Mutations in an antibody Fv directed at a kinesin light chain-like protein

A helical surface crowded with charged side chains poses a chemical problem: a binder must reach the scattered nonpolar groups while compensating any charges it removes from water. The target here, a kinesin light chain-like sequence from Astrocoeniina, possibly a single domain, presented such a surface.

Target: MGDLKKAKHCHERALDVRLEKLGPEHVNVAVSYNNLGLVHQHQGDLKQAKDYHERALDVRLKKLEPEHVDVPSSYNNLGTVHEQLGDLKQAKDCHERALDVRLKKLGPEHVDVPISYNNLGVVHKQLAG

Starting Fv: VH: QVQLVQSGAEVKKPGSSVKVSCKASGYKLTYYDIHWVRQAPGQGLEWMGWIDPYDDDTQYNEKFKGRVTITADKSTSTAYMELSSLRSEDTAVYYCARFDFRKAYWGQGTTVTVSS VL: DIQMTQSPSSLSASVGDRVTITCKASQNIGKGVAWYQQKPGKAPKSLISSFNYRASGVPSRFSGSGSGTDFTLTISSLQPEDFATYFCQQRYSRRYTFGQGTKVEIK

Predicted starting complex, target first:
Amino acid sequence: MGDLKKAKHCHERALDVRLEKLGPEHVNVAVSYNNLGLVHQHQGDLKQAKDYHERALDVRLKKLEPEHVDVPSSYNNLGTVHEQLGDLKQAKDCHERALDVRLKKLGPEHVDVPISYNNLGVVHKQLAG
Amino acid sequence: QVQLVQSGAEVKKPGSSVKVSCKASGYKLTYYDIHWVRQAPGQGLEWMGWIDPYDDDTQYNEKFKGRVTITADKSTSTAYMELSSLRSEDTAVYYCARFDFRKAYWGQGTTVTVSS
Amino acid sequence: DIQMTQSPSSLSASVGDRVTITCKASQNIGKGVAWYQQKPGKAPKSLISSFNYRASGVPSRFSGSGSGTDFTLTISSLQPEDFATYFCQQRYSRRYTFGQGTKVEIK
């Protein structure tokens, strides 16, 4: 618990510096949003985690284009947050989007593609009951 | 309070140019894109382009490419949109806007009338 | 560019009616849609942001839904101040194109 609190503090300080130096729509700010989203997931703050991952995705779509390889990472993180919230339709949509981008940009044999297939498998099992 | 305040109405002749200003207050201009959107009488909203005042990067709607130039002046916290080679169909209300994650901020609009 | 197709282009409704307006994107845009209200002679006003969040200060009768290509703005109980034109906007790519608009008129 103390190490997670220290990690949150460090990421918050990094975010503060990046916001001041670079502004809220810079790709390095998206990295900070992503890291804070992960910390909040570990703490069980799922609504806050979702907000941070949505902010990261918003910046990445603006600055990296929708088909950039970092975009699937944000969709993956949103998908896992939606699974934890029980929003299985939303989780499925996020993981399908991550898979679509990875297939298009990396090809079907890239090591990241199985990650998306596995995530979809988990969601489909949960939807079946 | 975030505000975008635009320059006043303009009446222009075909073939001339117009330059509309958009003064930003309540935030640092370099933190957010400024978009320009126009609306012809009785018509919908038409996106024209954006500028990132941090590095002056721009992107334009292809419909206007070659006629529109978007700039920013950090020292005055003001963005500009210049439309050249005006035609009667360029008669519209021109808006600047900042499209945030959770909300948009719009200028009050600038009416540009192009008539002979 | 991503095309946003709104329907209907206009509708007539009475105070108290449930109103739905739809918007279809030419490609999957996730939840990258925003909705605006515009009254005659005024700039557009934010209603719904990306991920279907209602903007601060917007009454709870306004809600957005949808993901992928099909999006809906719902007004659960139409009020006199809601007679206006409504626009969707894609926020997925930075080239923020708009739907054609839907005019909501008094029946």
């Amino acid at each position: 618990m103390g190490d997670l609190k220290k990690a949150k503090h460090c990421h918050e300080r990094a975010l503060d510096v990046r916001l001041e130096k670079l502004g809220p729509e810079h790709v390095n700010v998206a990295v900070s949003y992503n890291n804070l989203g992960l910390v909040h997931q570990h703490q069980g703050d799922l609504k806050q985690a979702k907000d941070y991952h949505e902010r990261a995705l918003d910046v990445r779509l603006k600055k990296l284009e929708p088909e950039h390889v970092d975009v699937p990472s944000s969709y993956n993180n949103l998908g896992t947050v939606h699974e934890q919230l029980g929003d299985l339709k939303q989780a499925k949509d996020c993981h399908e989007r991550a898979l679509d981008v990875r297939l298009k940009k990396l090809g079907p044999e890239h090591v990241d593609v199985p990650i998306s297939y596995n995530n979809l498998g988990v969601v489909h099992k949960q939807l079946a009951g | 309070q975030v505000q975008l305040v635009q320059s006043g109405a303009e009446v222009k002749k075909p073939g001339s140019s117009v330059k509309v200003s958009c003064k930003a207050s309540g935030y640092k201009l370099t933190y957010y894109d400024i978009h320009w959107v126009r609306q012809a009488p009785g018509q919908g909203l038409e996106w024209m382009g954006w500028i990132d005042p941090y590095d002056d990067d721009t992107q334009y709607n292809e419909k206007f490419k070659g006629r529109v130039t978007i700039t920013a002046d950090k020292s005055t916290s003001t963005a500009y949109m210049e439309l050249s080679s005006l035609r009667s169909e360029d008669t519209a209300v021109y808006y600047c806007a900042r499209f945030d994650f959770r909300k948009a901020y719009w200028g009050q609009g600038t009416t540009v009338t192009v008539s002979s | 560019d991503i095309q946003m197709t709104q329907s209907p282009s206009s509708l007539s409704a009475s105070v108290g009616d449930r109103v739905t307006i739809t918007c279809k994107a030419s490609q999957n845009i996730g939840k990258g849609v925003a909705w605006y209200q515009q009254k005659p002679g005024k700039a557009p006003k934010s209603l719904i942001s990306s991920f279907n969040y209602r903007a601060s200060g917007v009454p709870s009768r306004f809600s957005g839904s949808g993901s992928g290509t099909d999006f809906t703005l719902t007004i659960s109980s139409l009020q006199p101040e809601d007679f206006a034109t409504y626009f969707c906007q894609q926020r997925y790519s930075r080239r923020y194109t708009f739907g054609q608009g839907t005019k909501v008129e008094i029946k």

All structures and binding outcomes were computational predictions, and none was measured. Binder residues carry HC or LC for heavy or light chain and are numbered sequentially along each chain; residues without a chain label belong to the target. Each mutant was made from and compared with the running best, initially the starting Fv, which had no reliable docked position.

1. The first mutant carried arginine in place of LC Tyr92, in CDR-L3, whose original contacts could not be assigned. The result was a predicted loss. The mutant did not dock reliably either, leaving the cause unknown.

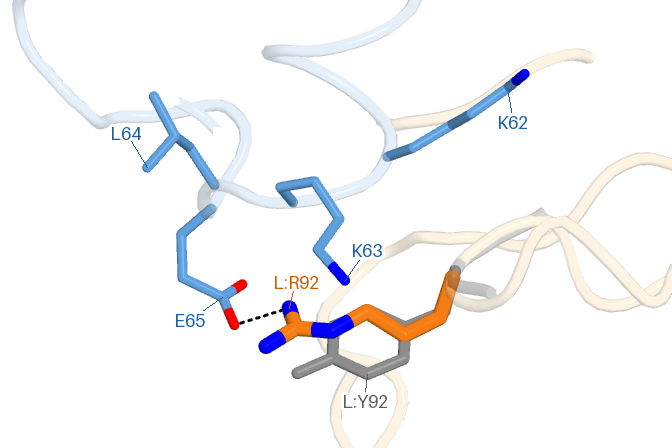
Arginine (orange) in place of LC Tyr92 (gray), overlaid, with target Lys62, Lys63, Leu64 and Glu65 in blue. These views use one predicted model apiece and draw its polar contacts as dashes; the discussion ignores those that don't recur across predictions.

2. Phenylalanine in place of the neighboring LC Arg91 exchanged a positive charge, with no known partner, for an aromatic ring. A predicted loss followed, with no dependable structure to explain it.

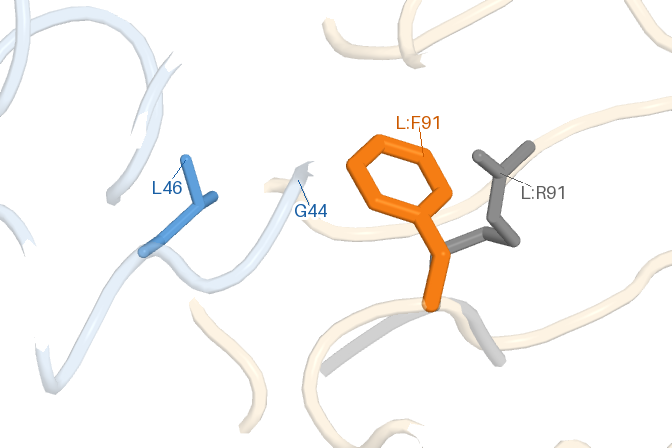
Phenylalanine in place of LC Arg91, overlaid, with target Gly44 and Leu46.

3. Glycine in place of HC Tyr32 (CDR-H1) and asparagine in place of HC Asp52 (CDR-H2) removed a ring and a negative charge. Together they gave a predicted loss. Contacts were uncertain both before and after.

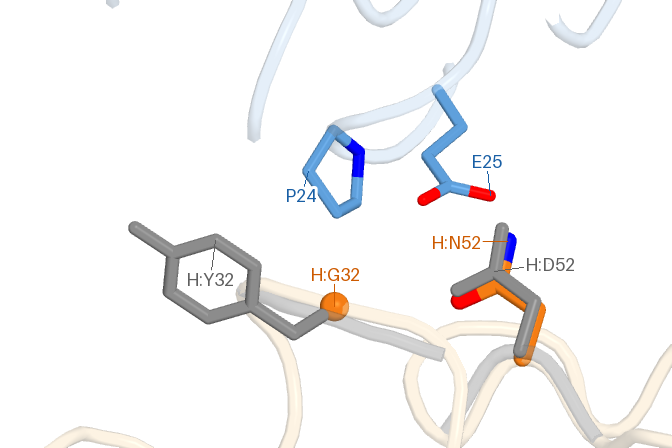
Glycine in place of HC Tyr32 and asparagine in place of HC Asp52, overlaid, with target Pro24 and Glu25.

4. Serine in place of HC Tyr31, in CDR-H1, kept a hydroxyl on a much smaller side chain. This was a predicted loss, and the binding arrangement remained unresolved.

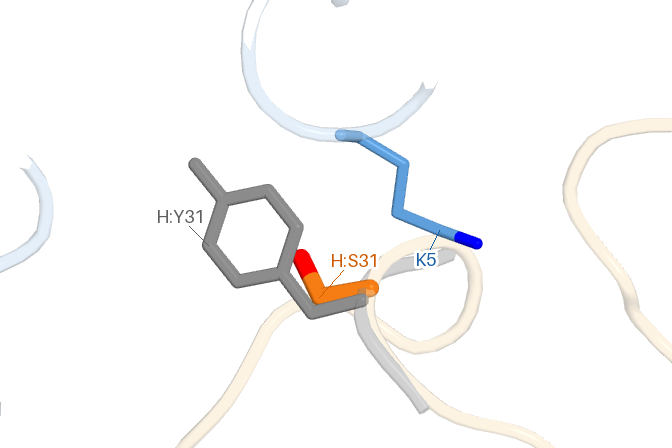
Serine in place of HC Tyr31, overlaid, with target Lys5.

5. Tyrosine in place of HC Phe101 (CDR-H3) was combined with proline in place of LC Gly32 (CDR-L1); neither original residue had assignable contacts. The pair produced a large predicted gain and became the running best. In the now well-defined complex, HC Tyr101 hydrogen-bonded to Asp51 and Glu54 and lay against both and Arg55. Its added hydroxyl plausibly suited this acidic patch. LC Pro32 made no consistent target contact but may have stiffened its loop, and the two contributions could not be separated.

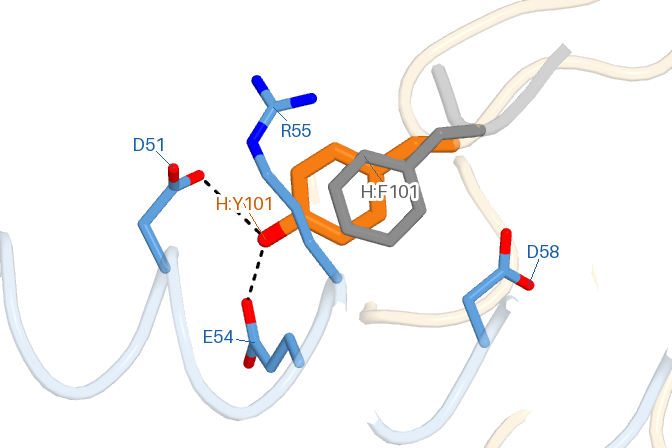
Tyrosine in place of HC Phe101, with target Asp51, Glu54, Arg55 and Asp58.

6. This mutant had glutamine in place of HC Tyr54 (CDR-H2), which grazed Leu22 and His26, and arginine in place of LC Tyr96 (CDR-L3), which grazed Lys62. The predicted loss was large, and the Fv no longer docked reliably. Arginine may have been repelled by Lys62, or either ring may have supported loop shape, but such light contacts did not settle the cause.

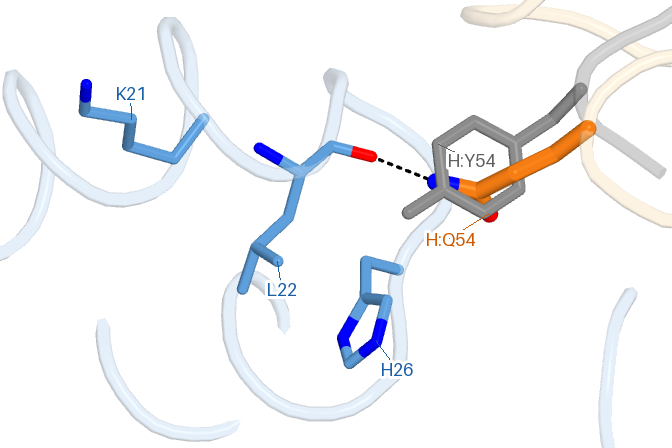
Glutamine in place of HC Tyr54, with target Lys21, Leu22 and His26.

7. Phenylalanine in place of LC Arg91 was tested again, now on mutant 5, where the arginine had no persistent target contact. A predicted gain made this the running best. The ring packed against Asp58, Leu61 and Lys62, probably burying the leucine and the hydrocarbon portions of its charged neighbors. Elsewhere, HC Tyr54 settled against Leu22, LC Lys31 met Leu61, and LC Gln27 hydrogen-bonded to Arg97. LC Arg94 lost a hydrogen bond to the Lys62 backbone but also an unfavorable approach to the charge of Lys63. Given mutant 2, the benefit apparently depended on the interface established in mutant 5.

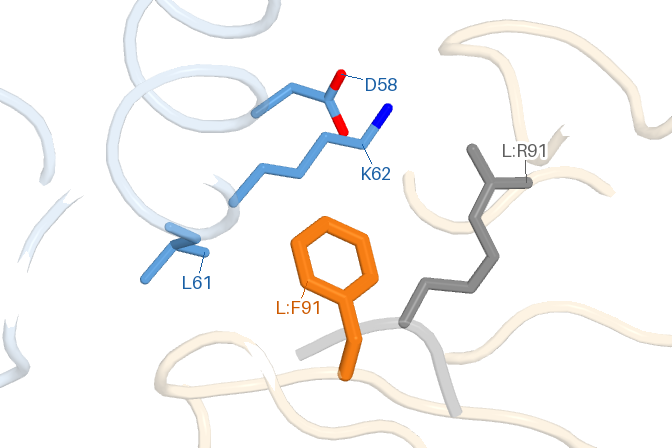
Phenylalanine in place of LC Arg91, with target Asp58, Leu61 and Lys62.

8. Leucine in place of HC Tyr31 altered a residue that hydrogen-bonded to the Glu20 backbone and rested on Gly23 and Pro24 in a target loop. A large predicted loss resulted. Leucine retained only Pro24, and despite new contacts elsewhere, HC Tyr54 lost its packing with Leu22 and LC Phe91 with Leu61. As serine had also fared poorly, this position probably needed both the reach of the ring and its hydroxyl.

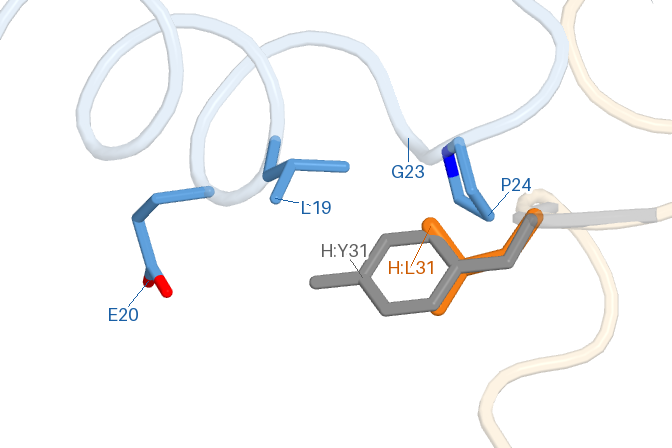
Leucine in place of HC Tyr31, with target Leu19, Glu20, Gly23 and Pro24.

9. Phenylalanine in place of HC Tyr32, which lay against Pro24 and Glu25, accompanied histidine in place of LC Tyr96, which brushed Lys62. Although both positions stayed aromatic, the outcome was a large predicted loss, with no dependable complex. Mutant 6 had also changed LC Tyr96, suggesting a structural role for it, but neither mutant isolated that position.

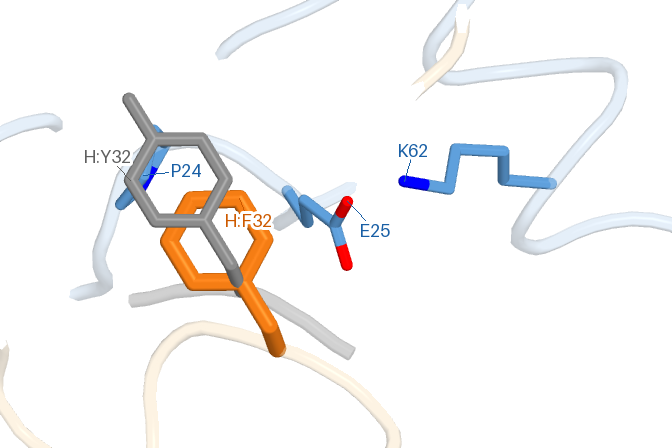
Phenylalanine in place of HC Tyr32, with target Pro24, Glu25 and Lys62.

10. Tyrosine in place of LC Phe51, in CDR-L2, added a hydroxyl to a ring lying across Glu54, Leu57 and Asp58. Predicted binding was essentially unchanged, and the mutation was not kept. Tyrosine hydrogen-bonded to Asp58 but gave up Leu57, while contacts from LC Gln27 to Arg97 and LC Arg94 to Leu64 lapsed. These effects may have cancelled.

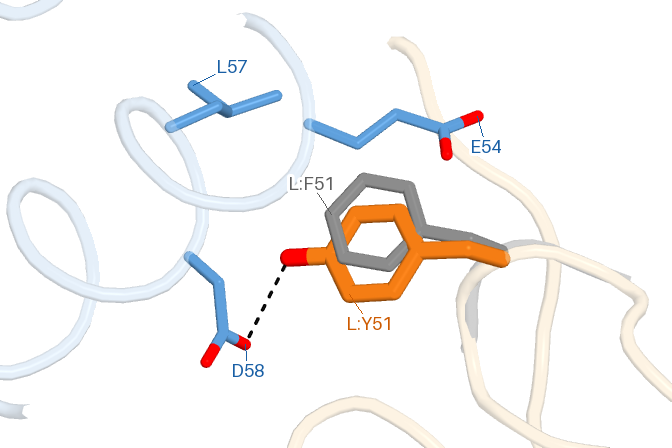
Tyrosine in place of LC Phe51, with target Glu54, Leu57 and Asp58.

11. Aspartate in place of LC Ile29 (CDR-L1), whose backbone hydrogen-bonded to Tyr75, was paired with methionine in place of LC Ser93 (CDR-L3), which touched Pro66. The prediction was neutral, and neither was carried forward. Both contacts survived amid some rearrangement elsewhere, the first presumably because a backbone bond depends little on the side chain.

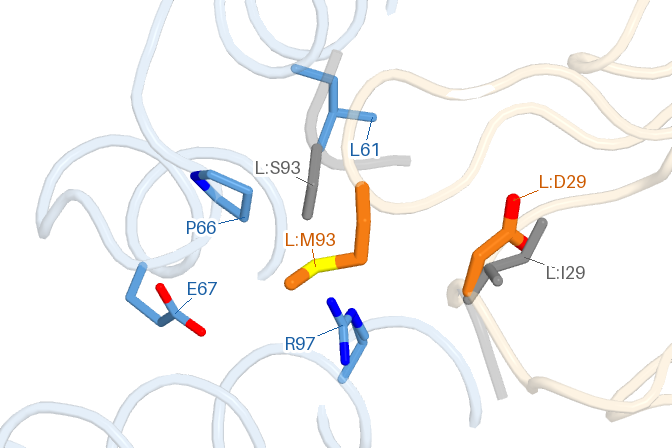
Aspartate in place of LC Ile29 and methionine in place of LC Ser93, with target Leu61, Pro66, Glu67 and Arg97.

12. Lysine in place of LC Phe91 put a flexible cation where the ring had met Asp58, Leu61 and Lys62. It brought a large predicted loss, and docking became uncertain. Lost packing and repulsion from Lys62 were plausible causes, though incomplete ones, since arginine here had allowed a defined complex in mutant 5.

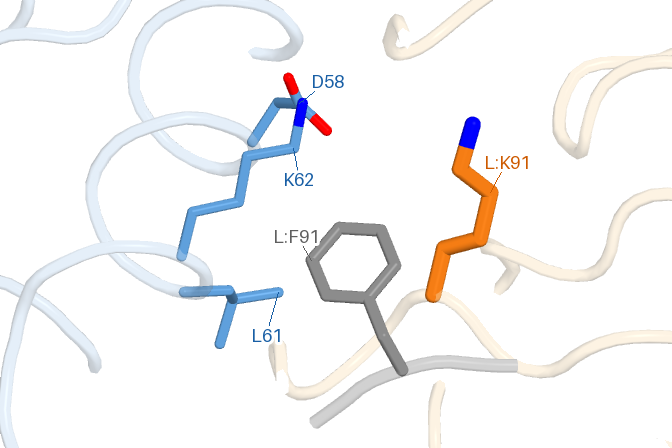
Lysine in place of LC Phe91, overlaid, with target Asp58, Leu61 and Lys62.

13. Valine in place of LC Lys31 (CDR-L1), which touched Leu61, came with leucine in place of LC Phe51, which covered Glu54, Leu57 and Asp58. The mutant showed a large predicted loss. Valine still reached Leu61, but leucine kept only Glu54, and HC Tyr101 lost its hold on that glutamate. New backbone bonds from LC Gly30 to Tyr75 and Arg97 did not compensate. Reduced aromatic coverage of the helix was a possible reason, although valine could have contributed.

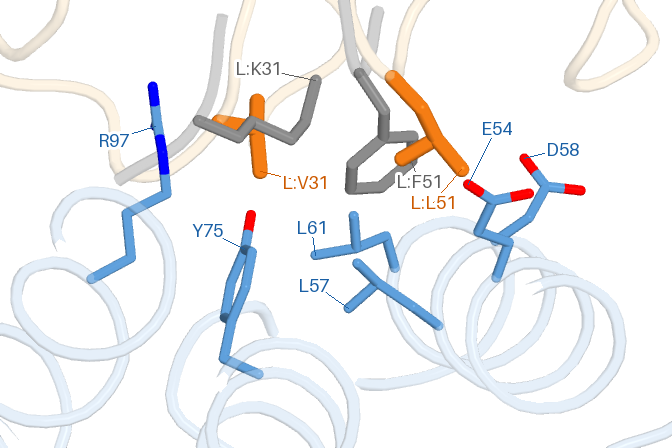
Valine in place of LC Lys31 and leucine in place of LC Phe51, overlaid, with target Glu54, Leu57, Asp58 and Leu61.

14. Proline in place of HC Tyr31 and leucine in place of HC Tyr101 changed the tyrosines bonded, respectively, to the Glu20 backbone and to Asp51 and Glu54. There was a large predicted loss. Proline touched only Pro24, and leucine lay against Arg55 and Asp58. The missing hydrogen bonds probably outweighed a new salt bridge from HC Arg102 to Glu54, but each mutation's share was unknown.

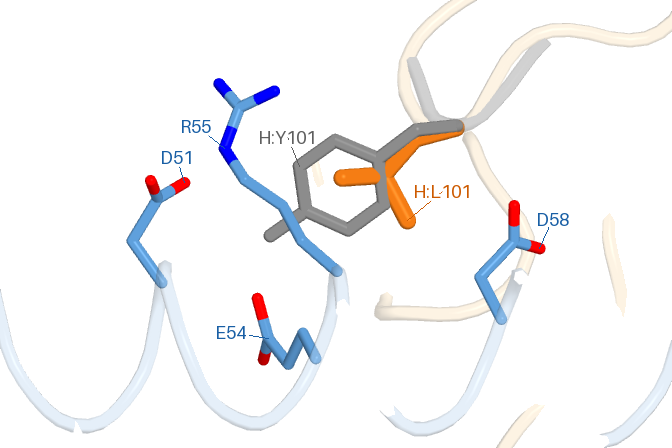
Leucine in place of HC Tyr101, with target Asp51, Glu54, Arg55 and Asp58.

15. Leucine in place of LC Ile29 moved a methyl branch on the residue whose backbone bonded to Tyr75. With no clear predicted gain or loss, isoleucine was retained. The bond persisted, again suggesting tolerance of different side chains, although the LC Asn28 backbone lost its bond to Arg97.

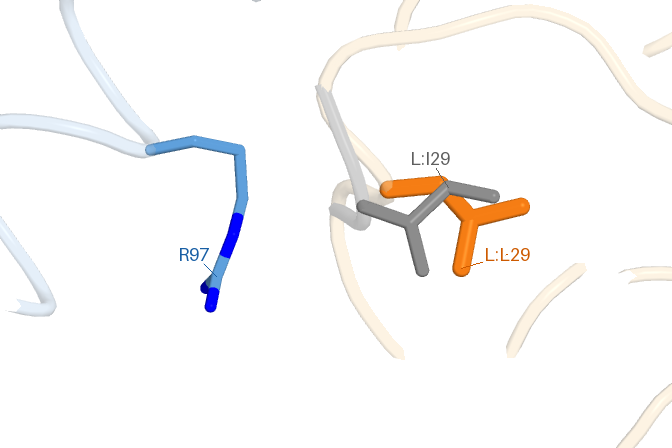
Leucine in place of LC Ile29, with target Arg97.

16. Arginine in place of HC Tyr32 was combined with aspartate in place of LC Tyr92. The former tyrosine rested on Pro24 and Glu25; the latter packed against Leu61, Pro66 and Arg97 and hydrogen-bonded to that arginine. A large predicted loss ensued, with no reliable placement. Although the new charges nominally complemented Glu25 and Arg97, they apparently could not substitute for the packing of one or both rings.

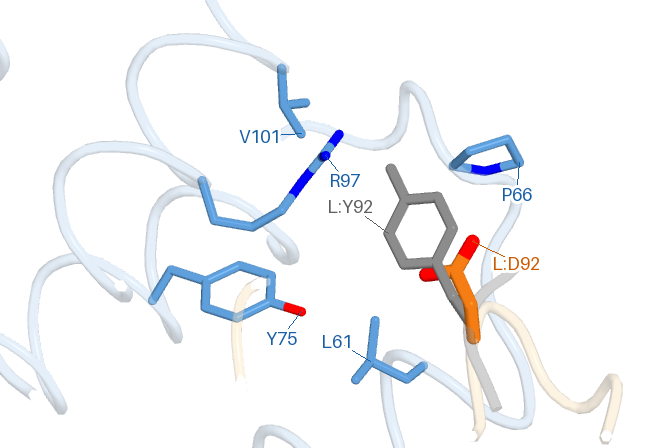
Aspartate in place of LC Tyr92, overlaid, with target Leu61, Pro66, Tyr75, Arg97 and Val101.

17. Proline in place of LC Phe91 exchanged the aromatic ring on Asp58, Leu61 and Lys62 for a small aliphatic one. This gave a predicted loss. Proline made no lasting target contact, suggesting that nonpolar character without reach was insufficient.

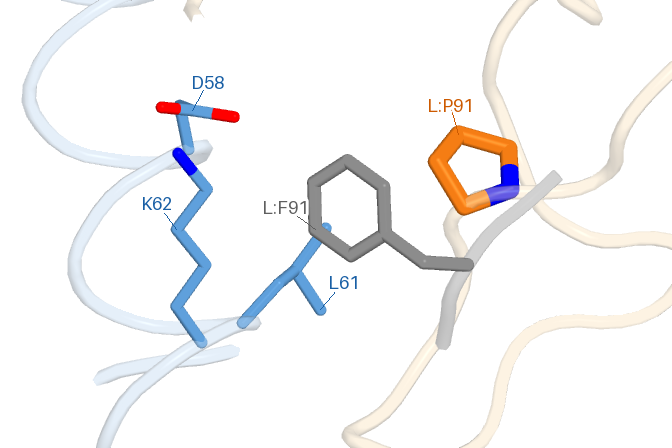
Proline in place of LC Phe91, with target Asp58, Leu61 and Lys62.

The best design overall was mutant 7, carrying HC Tyr101, LC Pro32 and LC Phe91. It had a confidently modelled interface and a large predicted gain over the starting Fv.

Final Fv: VH: QVQLVQSGAEVKKPGSSVKVSCKASGYKLTYYDIHWVRQAPGQGLEWMGWIDPYDDDTQYNEKFKGRVTITADKSTSTAYMELSSLRSEDTAVYYCARFDYRKAYWGQGTTVTVSS VL: DIQMTQSPSSLSASVGDRVTITCKASQNIGKPVAWYQQKPGKAPKSLISSFNYRASGVPSRFSGSGSGTDFTLTISSLQPEDFATYFCQQFYSRRYTFGQGTKVEIK

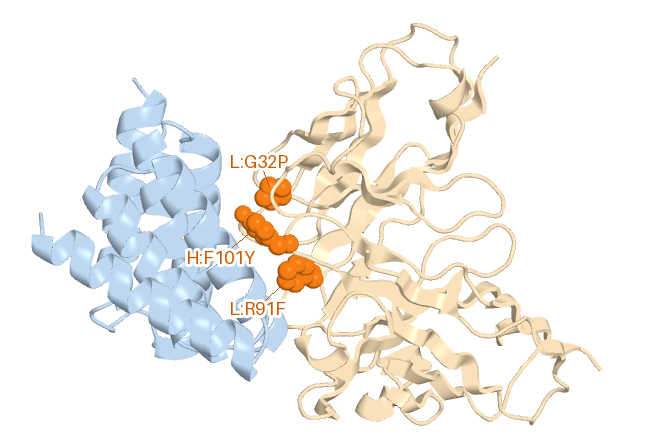
The final complex, with the target pale blue, the binder pale orange and side chains that differ from the start as orange spheres.

Against this target, the predictions favored aromatic side chains along the helix from Asp51 to Lys62: tyrosine at HC 101 for the acidic pair (introduced together with LC Pro32), phenylalanine or tyrosine at LC 51, and phenylalanine at LC 91 beside Leu61. They also favored keeping the flanking tyrosines, HC 31 and HC 32 on the Pro24 loop and LC 92 among Leu61, Pro66 and Arg97, although HC 32 was never changed alone. Modelled salt bridges from HC Asp33 and HC Asp52 to Lys63, and from HC Arg102 to Asp51, supplemented this packing, while LC 29 and LC 93 tolerated the substitutions tried. The predictions disfavored trading interface rings for charged or smaller aliphatic side chains, even beside an opposite charge, and warranted caution with the lightly contacting HC Tyr54 and LC Tyr96.